# Mutating a nanobody against a ketosteroid isomerase-like protein

The target is a bacterial ketosteroid isomerase-like protein. Its site consists mostly of strands and neighbouring loops, with aromatic, aliphatic and charged side chains.

Target sequence: MTTESEVLAVSAAWDAALVRNDAEAVAAVMADGWVYVGPTGPTPKADIVGWIASGQLAHHTMEIVGDARVVAYGDSAIVTARKQSTGAWNGVDYTADEWISEVFVRNADGWLCVLSHKCPTEL

Starting nanobody: DVQLVESGGGLVQAGGSLRLSCAASGFTFSSYGMYWGRQAPGKGREWVSGIMPSPRDIAYASSVKGRFTISRDNAKNTLYLQMNNLKPEDTALYYCVKSNRLNILEMIRNTEGDYWGQGTQVTVSS

Folding the sequences together gives this model.
Amino acid sequence: MTTESEVLAVSAAWDAALVRNDAEAVAAVMADGWVYVGPTGPTPKADIVGWIASGQLAHHTMEIVGDARVVAYGDSAIVTARKQSTGAWNGVDYTADEWISEVFVRNADGWLCVLSHKCPTEL
Amino acid sequence: DVQLVESGGGLVQAGGSLRLSCAASGFTFSSYGMYWGRQAPGKGREWVSGIMPSPRDIAYASSVKGRFTISRDNAKNTLYLQMNNLKPEDTALYYCVKSNRLNILEMIRNTEGDYWGQGTQVTVSS
């Protein structure tokens, strides 16, 4: 298994955990210092995991559109994909179509995501 | 100055339909997320439905999903809400809102500083 295939498998398993809304499995892929960065700035791991655990944030579907790009740099790798997803925030259901980059670093126990960065797709 | 002018409200029987419109001016409409809020008598504001500049990024409160359809026409600077199968509990003052947020989840989560129109009344009789 190539490094790129290994990291892509971790990213896919993370997406599956998100869709199951399994806060513990989601958290296990995230480094302690992980942040999600969107247009309004960084959101820390504790917020995302806490929202999933409480049911404030739910994911229903998540699918890659086209191919994922995976590039490894030693013990680091970047996965970039366009993802179409559905979810809910406090009883409001949403659909999103976004470009997402995920930065992974390897430690003794495997690959952890340290950063997710999103931007909207073009009209 | 930002202006949002809602129209299309009225009295309708349960099961009926209405189409709300919001004419926007004073900002680059095509660059902003827009949503509908509502306030029933004696209740707080409720987030109903929103749409980002990217029309694939859409949200609906669970209470209206499947019955309401949001859309926008950027060439006409107009936001729409098609409301079908109306119920008495949909009775409210409906507001068009300009969001300061740049993605759909943040628009739902954080309404601070958003600009609200004056609203259009929807009354659904049983």

Both chains are numbered sequentially, without an antibody scheme. All structures and binding changes here are computed, and none is confirmed by measurement. Each round mutates the parent, the best nanobody so far.

## Round 1: I58L, A59P, L105V

The binder's I58 pairs backbone to backbone with target T95, A59 rests on target Y94, and L105 meets target L57 and W89. My read on the prediction: probably a large loss in affinity. No reliable pose emerges. Proline may distort the paired strand in CDR2, but the three mutations can't be separated.

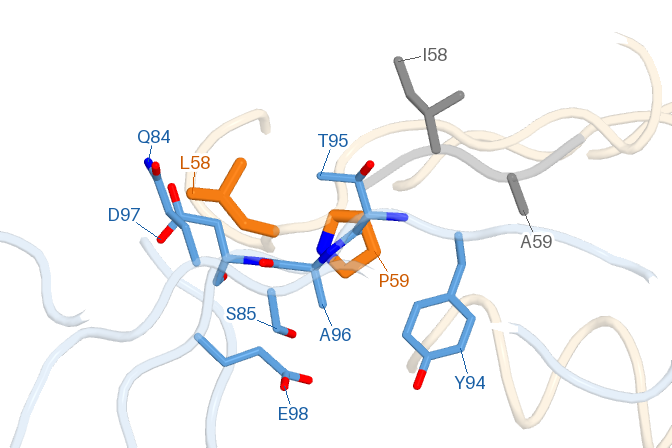
I58L and A59P overlaid on the parent's pose near target Y94 and T95, with old side chains gray, new ones orange and target residues blue. Each close-up shows one of several predicted models, with close polar atoms joined by dashes; only those that persist from model to model count as bonds in the text.

## Round 2: R56K, D57M

R56 forms a salt bridge with target D97 and hydrogen bonds with target T121 and E122. D57 touches target A96 and bonds to the D97 backbone. Predicted binding comes out level with the parent, which stays. Lysine keeps the salt bridge and methionine reaches target P120, perhaps offsetting the lost hydrogen bonds.

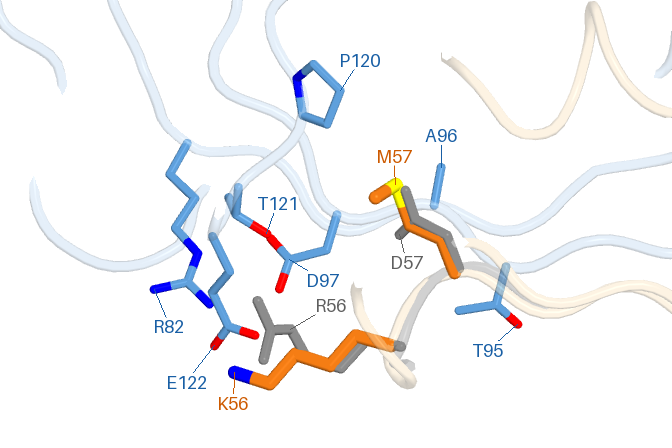
R56K and D57M beside target A96, D97 and P120.

## Round 3: A59W, R109M

A59 sits against target Y94, while R109 lies on target W51 and W89. This pair is predicted to impair binding severely. The model finds no convincing placement. Tryptophan may be too large here, though losing arginine's contact with the aromatic rings could matter too.

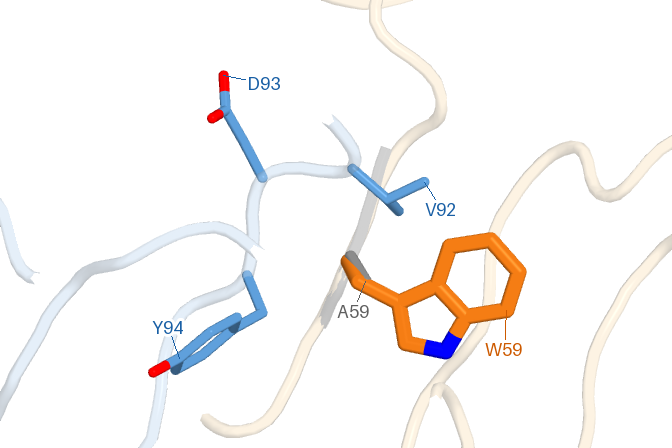
A59W beside target V92, D93 and Y94.

## Round 4: S54F, R56H, R109V

S54 grazes target T121 and L123, R56 pairs with target D97, and R109 covers the two target tryptophans. In this variant, the modelled interaction is greatly weakened. Without a trustworthy pose, I can only suspect that histidine and valine lack the arginines' reach and charge.

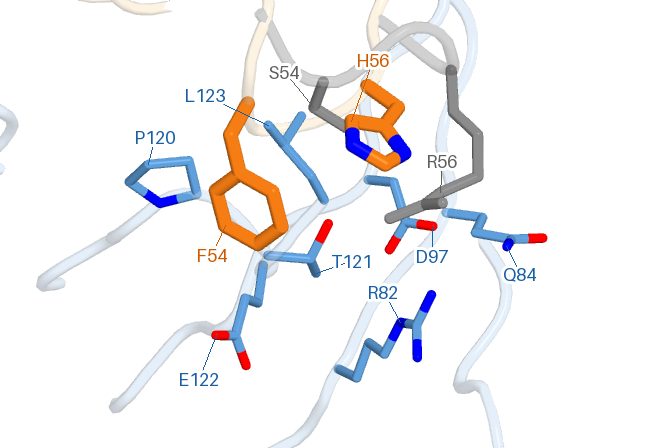
S54F and R56H overlaid on the parent's pose near target D97, T121 and L123.

## Round 5: L105I, I108L

L105 contacts target L57 and W89, and I108 nestles among target W89, V92 and Y94. I read the computed result as a large drop in affinity. I105 trades target L57 for Y94, L108 loses Y94, and binder S62 loses its bonds to target G91. These mutations merely move a branch, so the patch seems to demand shape as well as hydrophobicity.

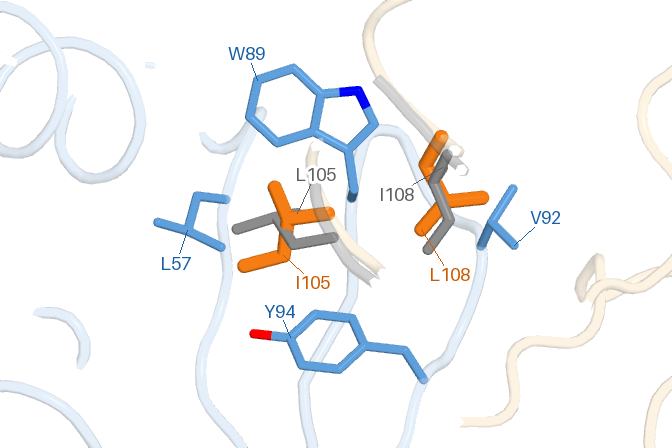
L105I and I108L among target L57, W89, V92 and Y94.

## Round 6: L102Q, E106D

L102 leans on target P39, and E106 scarcely reaches target T40. The prediction places this variant below the parent. Both contacts persist, so they don't explain the loss, although polar glutamine may suit a proline ring less well.

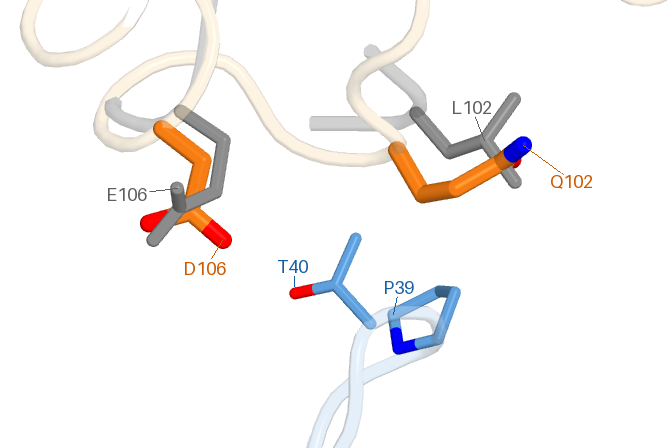
L102Q and E106D beside target P39 and T40.

## Round 7: D57N, R101Q

D57 touches target A96 and bonds to the backbone of target D97, while R101 brushes target T40. Together the mutations are predicted to improve binding, and both carry forward. N57 keeps the hydrogen bond and now packs against D97, and binder S54 gains a bond to the target's E122 backbone. Removing a negative charge beside D97 plausibly eases repulsion, though R101Q may contribute.

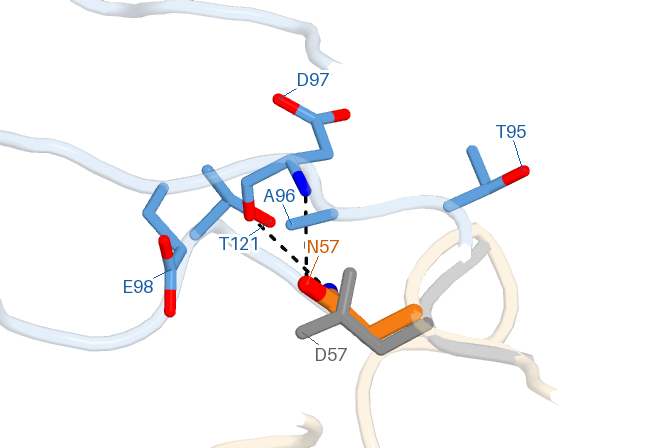
D57N beside target A96, D97 and E98.

## Round 8: S54V, R56L, I108Y

S54 now hydrogen-bonds to target T121 and E122, R56 lies against target D97, and I108 occupies the target's W89 patch. The computed interaction is much weaker in this variant, and its pose is uncertain. Valine can't make serine's side-chain bonds and tyrosine may crowd the patch, but neither effect is isolated.

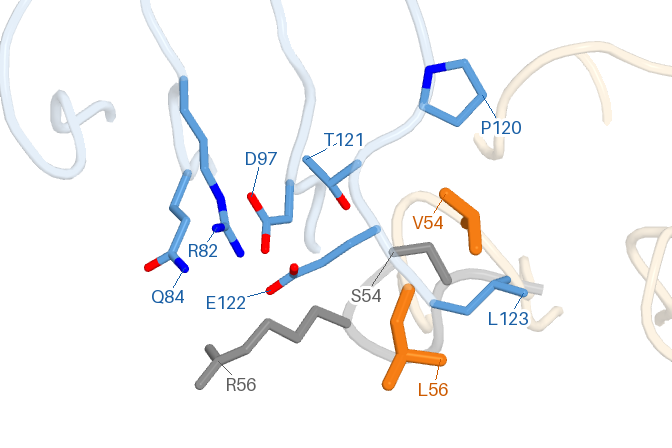
S54V and R56L overlaid on the parent's pose near target D97, T121 and E122.

## Round 9: L102Y, N103M

L102 rests on target P39, and N103 hydrogen-bonds to target Y36. My read on the model: probably a gain in affinity, making this the new parent. Y102 spans target P39 and P120, while M103 settles among target P39, E98, K118, C119 and P120. Binder E106 takes over bonding to Y36. The pair likely buries more surface while leaving that hydroxyl satisfied.

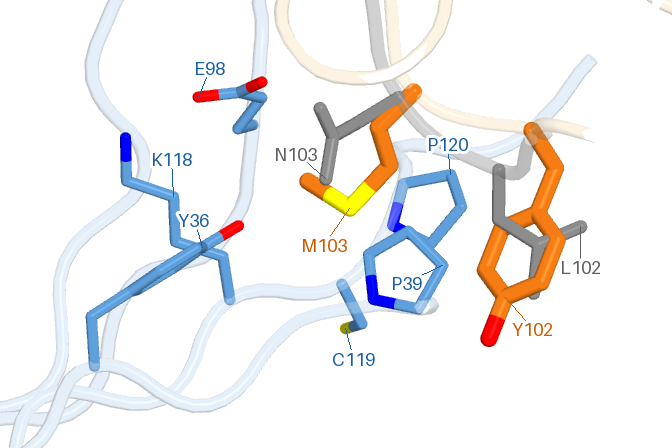
L102Y and N103M near target Y36, P39, K118 and P120.

## Round 10: I58T, I108M

I58 pairs with the backbone of target T95, and I108 touches target W89, V92 and Y94. Computed binding falls below the parent's. Both new residues keep those contacts, yet binder S62 again loses its bonds to target G91. A subtle shift in seating is possible, but the local contacts don't reveal the cause.

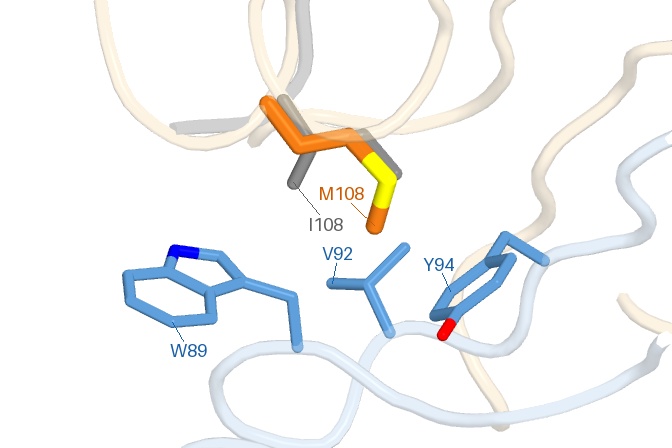
I108M among target W89, V92 and Y94.

## Round 11: M103Y, R109I

M103 fills the pocket between target P39 and K118, and R109 lies across target W51 and W89. These mutations are expected to impair binding badly. The pose shifts, neither new residue holds a stable contact, and binder R56 and Y102 lose their packing on target D97 and P120, respectively. Tyrosine may overfill the pocket, or isoleucine may fall short of the tryptophans.

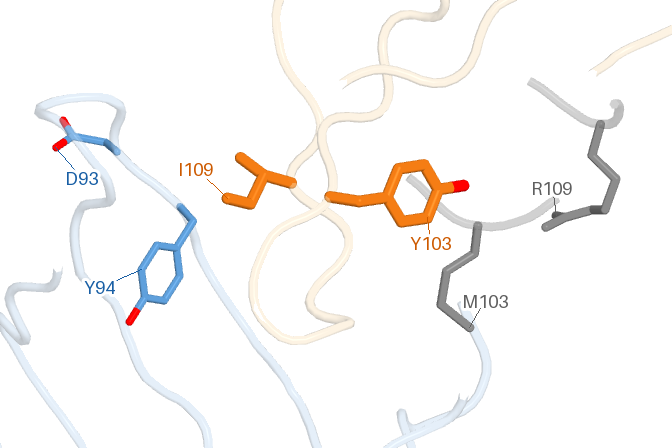
M103Y and R109I with target D93 and Y94, the parent overlaid on the variant's pose.

## Round 12: Q101L, M103L, E106D

Q101 only skims target P39 and T40, M103 sits in its pocket, and E106 bonds to target Y36 while touching P39. In this variant, the predicted interaction is strengthened, and all three mutations are kept. L101 packs properly against P39 and T40, while L103 and D106 retain their predecessors' partners. The added nonpolar contact is a plausible cause, though not an isolated one. E106D also appears in round 6, so its own effect remains unclear.

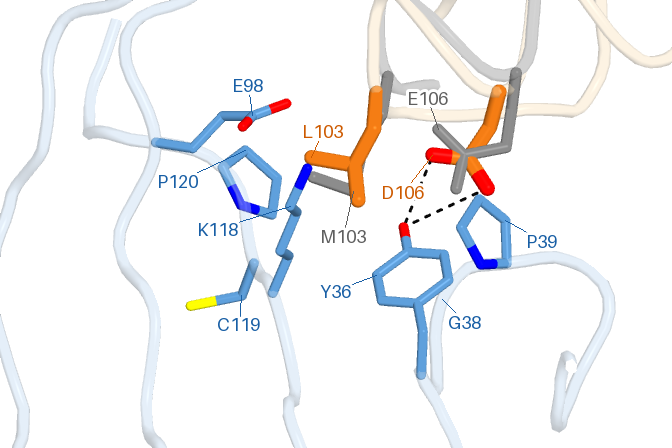
M103L and E106D near target Y36, P39 and K118.

## Round 13: D106Y, N110K

D106 hydrogen-bonds to target Y36, and N110 touches target T40. From the prediction, I expect a steep loss in affinity. There is no dependable pose to inspect. A bulky ring may not fit where a carboxylate meets Y36, and lysine's share is unknown.

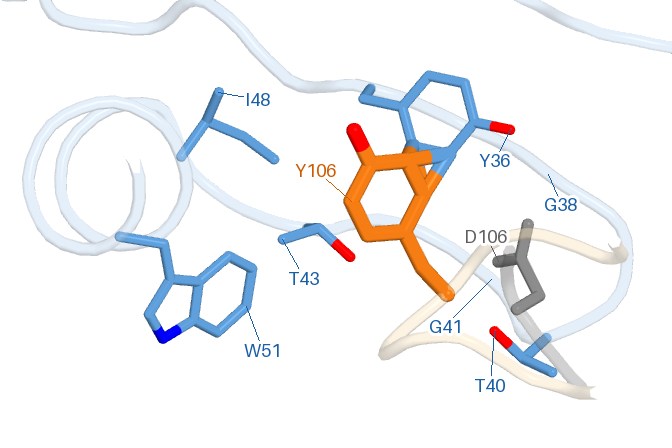
D106Y beside target Y36, T40 and W51.

## Round 14: S30A, Y102F

S30, in CDR1, has no lasting target contact, while Y102 covers target P39 and P120. Modelled binding is about level with the parent, so neither mutation is kept. Phenylalanine touches both prolines, suggesting that the ring matters more than the hydroxyl. Binder S54 loses its bond to target T121 at no evident cost.

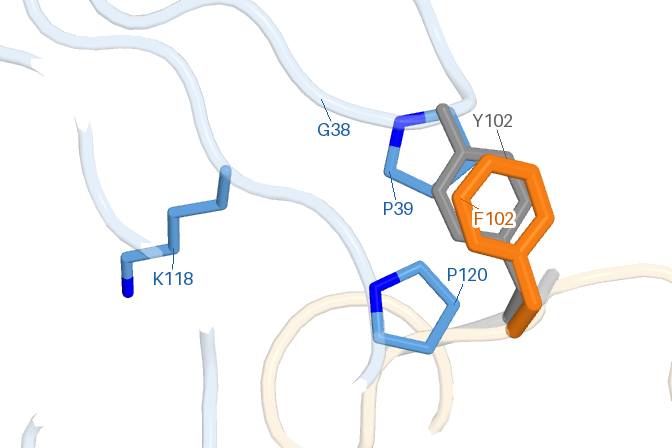
Y102F beside target P39 and P120.

## Round 15: L103V, D106N

L103 occupies the pocket beside target K118, and D106 bonds to target Y36. The pair is predicted to damage binding heavily, leaving no credible pose. Valine may be too short for the pocket, and neutral asparagine may be a poorer acceptor for the tyrosine hydroxyl.

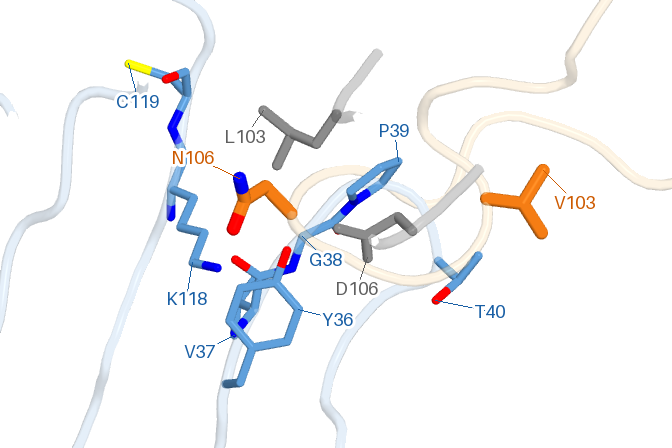
L103V and D106N overlaid on the parent's pose near target Y36, P39 and K118.

## Round 16: A59P, I104S

A59 and I104 both touch target Y94, and I104 also meets target A96. Here the computed interaction is sharply weakened, with no well-defined pose. Proline is again suspect, as in round 1, but serine also gives up nonpolar bulk against Y94.

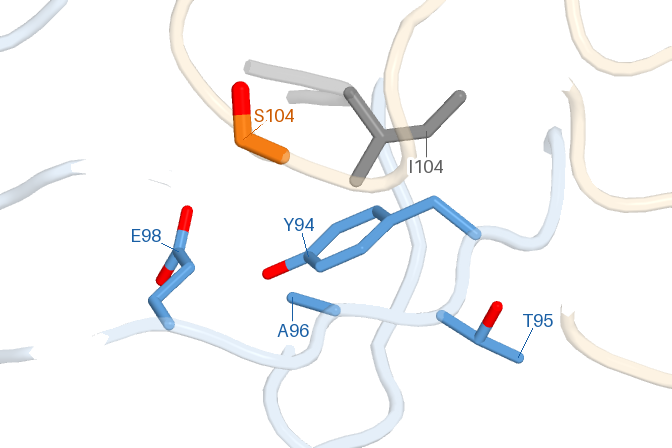
I104S beside target Y94 and A96.

## What this target wants

The best design comes from round 12 and carries D57N, R101L, L102Y, N103L and E106D. Its predicted binding is far better than the starting nanobody's, and its interface is modelled with confidence.

Final nanobody: DVQLVESGGGLVQAGGSLRLSCAASGFTFSSYGMYWGRQAPGKGREWVSGIMPSPRNIAYASSVKGRFTISRDNAKNTLYLQMNNLKPEDTALYYCVKSNLYLILDMIRNTEGDYWGQGTQVTVSS

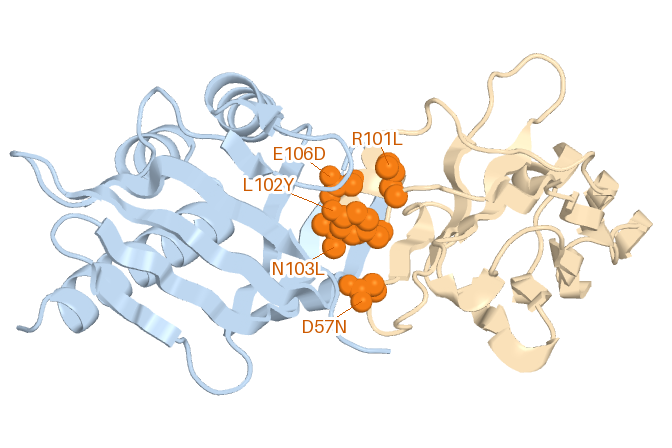
The final complex, with the target pale blue, the binder pale orange and side chains that differ from the start as orange spheres.

The predictions favor a binder that pairs its backbone with the target's, through I58, Y60 and S62 against target T95, D93 and G91. Alongside, they favor small A59, neutral N57 and a positive residue at 56 facing target D97. Framework residues W47 and K65 contact target V92 and D93, though neither is varied.

In CDR3, they favor leucine at 101 and an aromatic ring at 102 around target P39, leucine or methionine in the pocket at 103, and a carboxylate at 106 for target Y36. The binder's I104, L105, I108 and R109 are best left in place over the target's aromatic surface of W51, W89 and Y94.

The warnings all come from combined mutations, so they are tentative for any one position. The predictions disfavor proline or tryptophan at 59, tyrosine or valine at 103, losing the acid at 106, reshaping 105 or 108, and replacing R109 with a hydrophobic side chain.